# Mutating a minibinder against a bacterial zinc transporter

A tryptophan sits among histidines on a helix of our target, a bacterial zinc transporter. Lysines and acidic residues share that helix, and a loop with hydrophobic side chains lies nearby.

Target sequence: MTHHHHHDHDHGIGTSLSFDEKMIKLLEHWVKHNDDHAETYRDWAKKAKEKNMDEAGSLLEDAAEMTLAISKKFEEAARIIRR

Starting minibinder, 94 residues: SKKEKRQALKYLVGDLYEAVLLSIDEDSEQYEIYLEILEVAEKLLKQVRGDNYSLKEMKKTAKTLRNIIKKLPDDERKILSSKLDSVMEEIDNQ

The binder's first helix runs along the target helix that carries this tryptophan, W30, while its second helix reaches the target loop. Each design mutates the incumbent, the best design so far, and is compared with it. All structures and outcomes here are computed predictions, untested in the lab.

## Design 1: E36F

What happens when a glutamate on the binder's second helix becomes phenylalanine?

Prediction: E36F scores about level with the starting design, which stays. The glutamate has no lasting partner, whereas the ring rests against target I13. A new hydrophobic contact does not automatically improve a design.

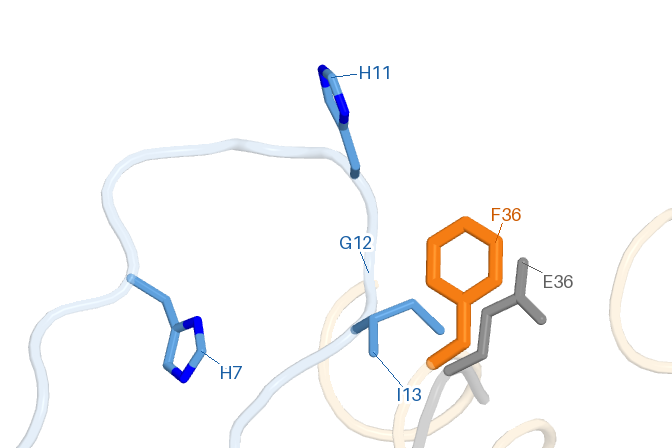
E36F near target H7, H11, G12 and I13, with the old side chain gray, the new one orange and target residues blue. Each close-up shows one of several predicted models, with close polar atoms joined by dashes; only those that persist from model to model count as bonds in the text.

## Design 2: I24W

How does tryptophan fare in the loop after the binder's first helix?

Prediction: I24W is computed to be neutral and is dropped. Like isoleucine, tryptophan touches target L17 and hydrogen-bonds through its backbone to target K22. It adds a bond to target S16, and binder E26 gains one to the target F19 backbone. However, binder Y31 and R49 lose their bonds to target L17 and H29, perhaps cancelling the gains.

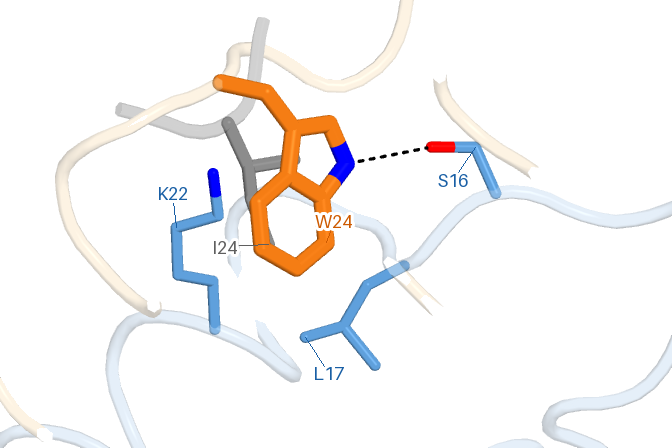
I24W beside target S16, L17 and K22.

## Design 3: E18Q and L21F

What if the first helix trades an acid for an amide and a leucine for phenylalanine?

Prediction: E18Q with L21F scores far below the incumbent. Beforehand, binder E18 only grazes target L26, H29 and W30, while binder L21 nestles against target K25 and L26, its backbone bonding to K22. The mutant cannot be placed reliably on the target. The ring may be too bulky, but neither mutation can be blamed individually.

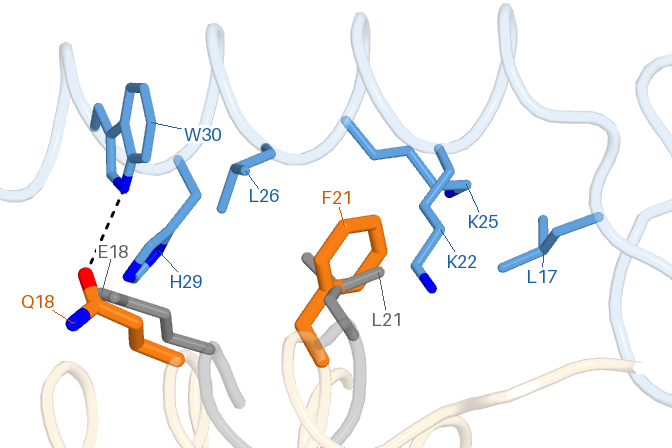
L21F and E18Q with target L17, K22, K25, L26, H29 and W30.

## Design 4: Y11I

How does isoleucine compare with tyrosine midway along the first helix?

Prediction: Y11I outperforms the starting design in silico and becomes the incumbent. Tyrosine lies against target D36 and H37, hydrogen-bonding to the D36 backbone and T40. Isoleucine gives up those bonds, keeps the packing and adds target H33, which also gains a hydrogen bond from binder D15. A compact hydrophobic side chain may let the helices fit together better.

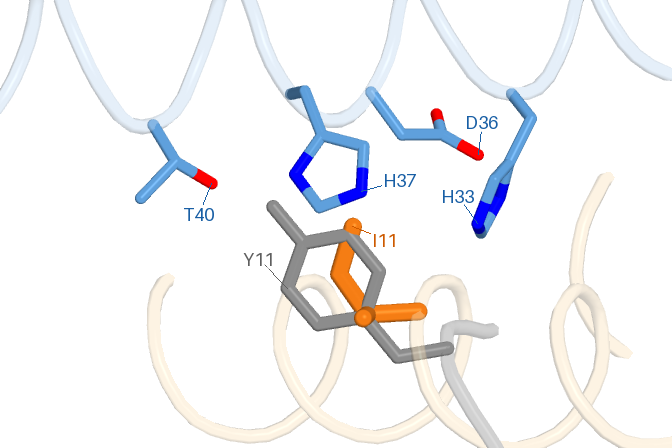
Y11I among target H33, D36, H37 and T40.

## Design 5: D27Q

Does removing a negative charge from the binder's loop matter?

Prediction: D27Q makes little difference and is left behind. Neither aspartate nor glutamine steadily engages the target, which probably explains the tie.

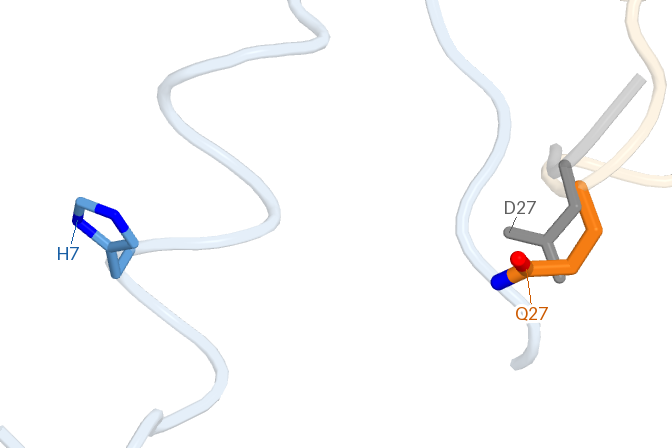
D27Q with target H7.

## Design 6: I24V

What does shortening the binder's loop isoleucine by one carbon do?

Prediction: I24V is computed to be favorable and carries forward. In the incumbent, isoleucine retains only its backbone hydrogen bond to target K22. Valine keeps that bond and restores contact with target L17, while the backbone of binder L22 also bonds to target K22. The smaller side chain plausibly lets the loop settle closer.

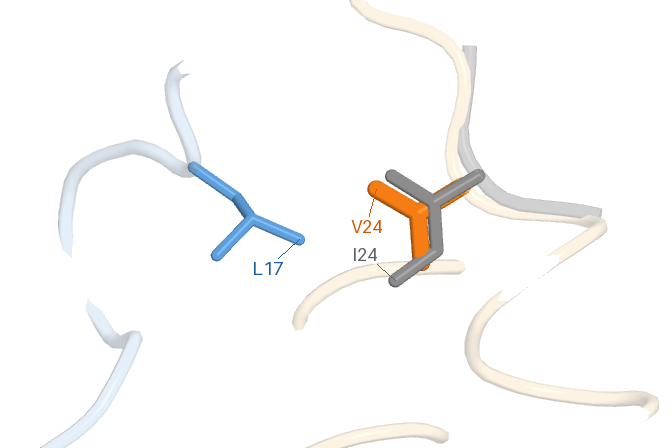
I24V next to target L17.

## Design 7: E39A

What comes of trimming a second-helix glutamate to alanine?

Prediction: E39A roughly ties with the incumbent and is not kept. The glutamate only brushes target I13, and alanine has no stable contact. Binder L38 and E42 also lose touch with I13, suggesting that this packing contributes little.

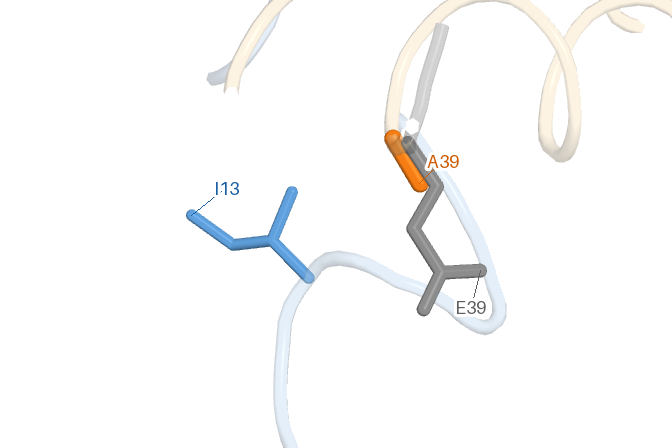
Binder E39A near target I13.

## Design 8: Q7N

How does a shorter amide do early in the first helix?

Prediction: Q7N scores above the incumbent and replaces it. Both amides sit against target D36 and E39 and hydrogen-bond to the D36 backbone. Asparagine also bonds to target T40, so its shorter reach seems to position the amide better for that hydroxyl.

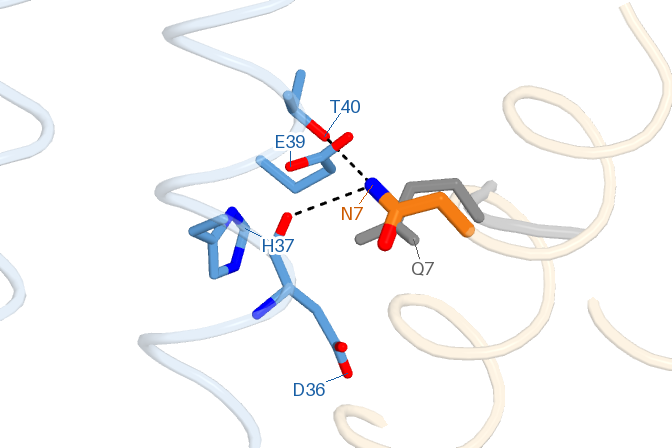
Q7N with target D36, H37, E39 and T40.

## Design 9: N67S

What about exchanging asparagine for serine on the third helix?

Prediction: N67S is neutral in silico, and the incumbent stands. Neither side chain makes a persistent target contact, consistent with a position outside the interface.

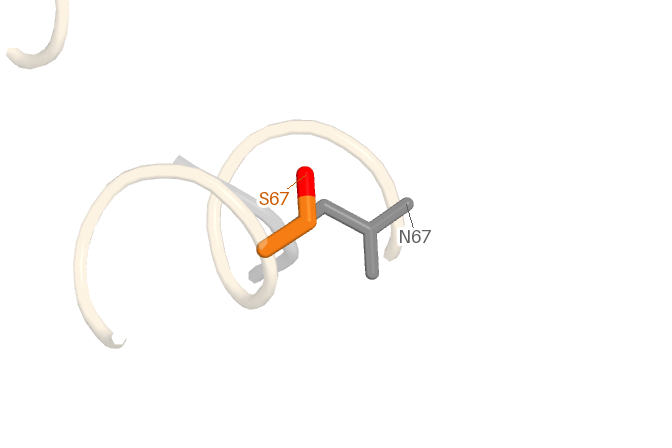
N67S, with no target residue close enough to draw.

## Design 10: V24W

How does tryptophan fare in the binder's loop when it replaces valine?

Prediction: V24W underperforms by a wide margin in silico. Tryptophan preserves the contact with target L17 and the backbone bond to target K22, but its neighbors change. Binder L22 loses its bond to K22, and binder L21 swaps packing against that lysine for a backbone bond. Binder Y31 loses its bond to the target L17 backbone and touches target S16 instead.

Bulk may disturb the fit that valine allows. Tryptophan ties with isoleucine in design 2, though, so the comparison and surrounding sequence probably matter too.

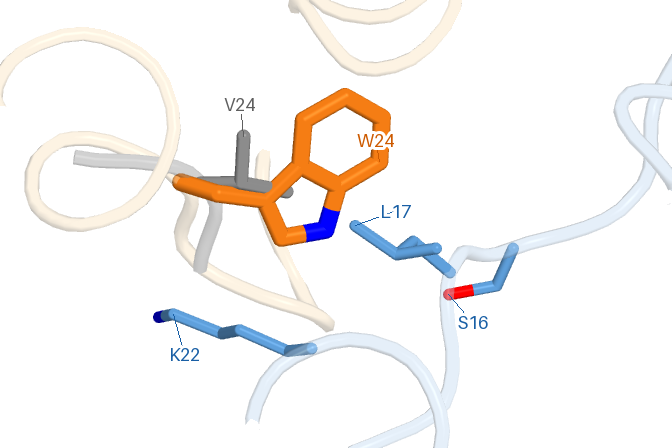
V24W beside target S16, L17 and K22.

## Design 11: E39A and E89K

What if the second-helix alanine comes with a charge reversal on the fourth helix?

Prediction: E39A with E89K scores on par with the incumbent, and neither is adopted. Binder E39 skims target I13 and G14, while alanine skims only I13. Binder position 89 has no regular partner with either charge, so little changes at the interface.

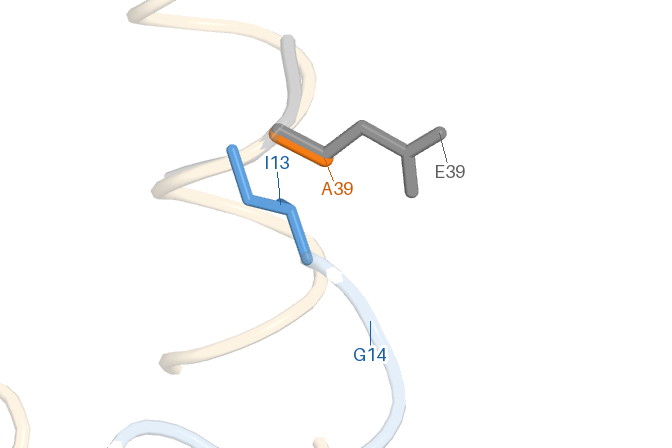
Binder E39A near target I13 and G14.

## Design 12: I11V and E18P

What follows from putting valine and proline into the first helix?

Prediction: I11V with E18P is computed to be strongly unfavorable. In the incumbent, binder I11 contacts target H33, D36 and H37, and binder E18 now hydrogen-bonds to target W30. The mutant yields no trustworthy bound arrangement. Proline lacks the backbone hydrogen a helix needs, making it the likelier cause, but valine's effect cannot be separated out.

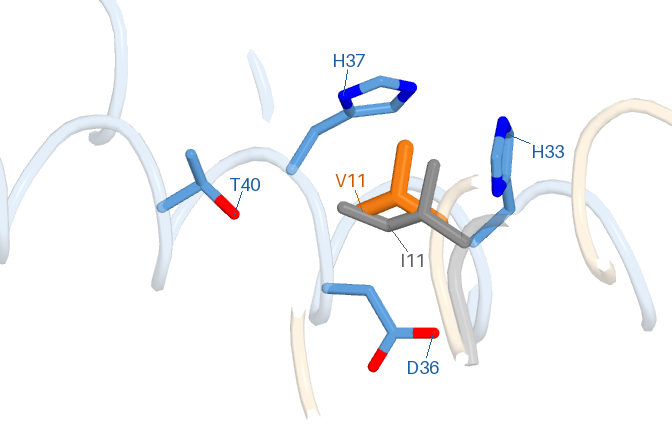
I11V among target H33, D36, H37 and T40.

## Design 13: D15Y

How does tyrosine do in place of a first-helix aspartate?

Prediction: D15Y scores below the incumbent, so aspartate stays. Tyrosine replaces the hydrogen bond to target H33 with packing against H33 and H37 and a bond to H37. Meanwhile, binder R49 leaves target H29 for a salt bridge with target D36. A small acid may suit these histidines better, or the arginine's shift may be costly.

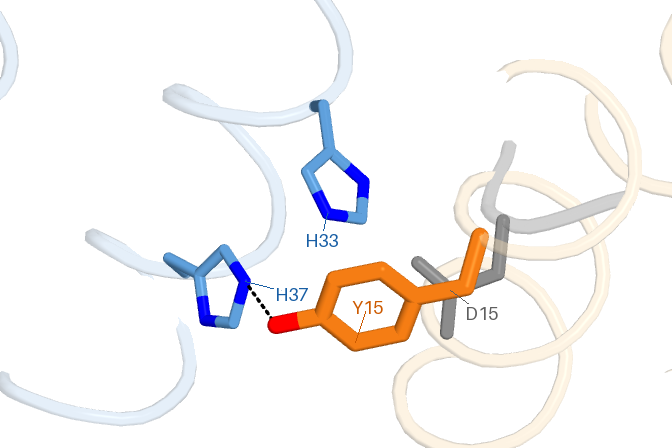
D15Y beside target H33 and H37.

## Design 14: E32K and E90Q

What happens when glutamates on the second and fourth helices become lysine and glutamine?

Prediction: E32K with E90Q outperforms the incumbent in silico, and both carry forward. Binder E32 hardly reaches target G14 and T15, whereas lysine donates a hydrogen bond to the T15 backbone. Binder E18 also gains contact with target H29. Binder position 90 has no steady partner before or after. The new bond is a plausible explanation, but both mutations make the binder less negative, and the credit belongs to the pair.

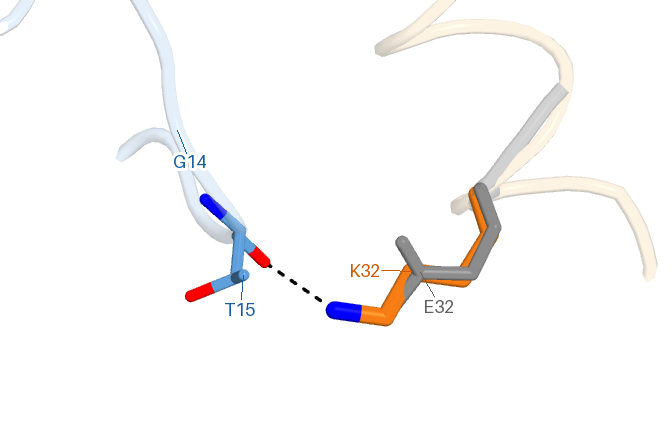
Binder E32K with target G14 and T15.

## Design 15: K3N

Does it matter if a lysine near the binder's N-terminus becomes asparagine?

Prediction: K3N comes out about even and is not retained. Lysine lies along target E39 and forms salt bridges with it and target D43, while asparagine keeps none of this. The contacts do not explain the tie.

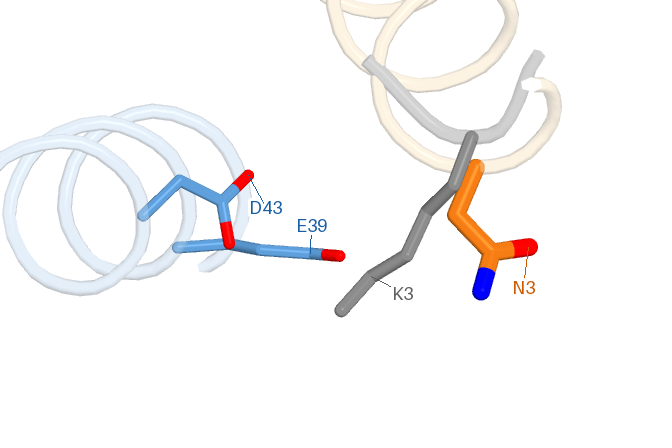
K3N near target E39 and D43.

## Design 16: E4D and E42R

What if a first-helix acid shortens while a second-helix acid becomes arginine?

Prediction: E4D with E42R scores far below the incumbent and is discarded. At binder position 4, either acid pairs with target K47 and sits near the like-charged target D43. Binder E42 touches target I13 and forms a salt bridge with target K25, whereas arginine loses both and puts positive charge beside that lysine.

Elsewhere, binder N7 trades its bonds to target D36 and T40 and its contact with target E39 for a bond to target D43, and binder R49 gains a salt bridge with target D36. Repulsion from K25 is a likely contributor, though neither mutation is tested alone.

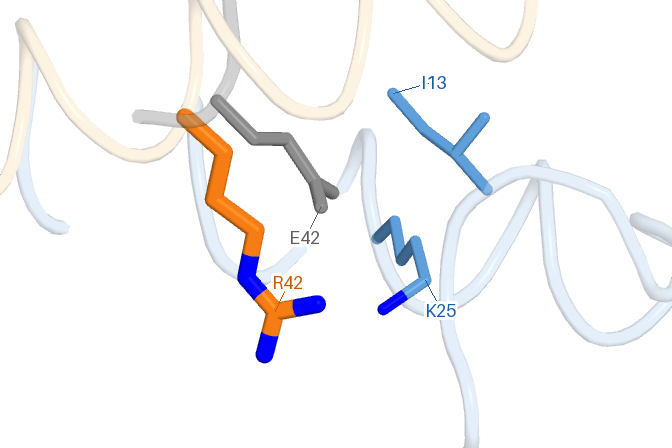
E42R beside target I13 and K25.

## The resulting binder

Design 14 is the overall best. It carries Q7N, Y11I, I24V, E32K and E90Q, scores far above the starting design and has a confidently predicted interface.

Final sequence: SKKEKRNALKILVGDLYEAVLLSVDEDSEQYKIYLEILEVAEKLLKQVRGDNYSLKEMKKTAKTLRNIIKKLPDDERKILSSKLDSVMEQIDNQ

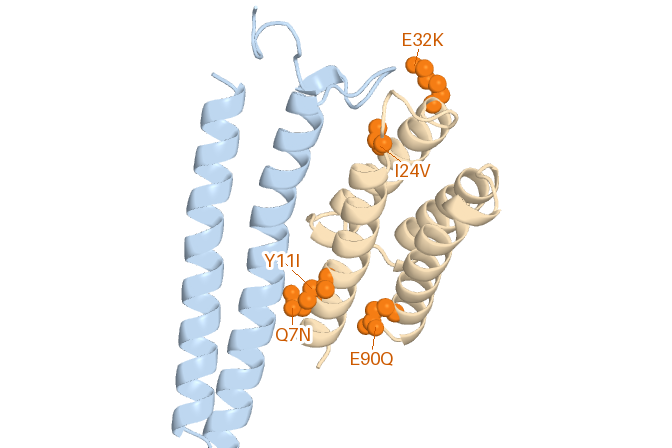
The final complex, with the target pale blue, the binder pale orange and side chains that differ from the start as orange spheres.

## What this target wants from a binder

The binder's first helix carries much of the modelled interface. The predictions favor a short amide at position 7 for target D36 and T40, isoleucine at 11 against target H33 and H37, and aspartate at 15 for target H33. They also support keeping binder E18 by target W30 and binder L21 against target K25 and L26, although these change only in double mutants.

In the binder's loop, valine is the preferred residue at 24, touching target L17 while the backbone engages target K22. On the second helix, paired mutations suggest an acid at 42 opposite target K25 and a lysine at 32 for the target T15 backbone.

The predictions argue against large aromatics in place of binder D15 or V24 and, less certainly, against proline within the first helix or positive charge facing target K25. Extra contact with target I13 brings no computed benefit. Overall, they favor compact side chains that fit closely and preserve the surrounding hydrogen bonds.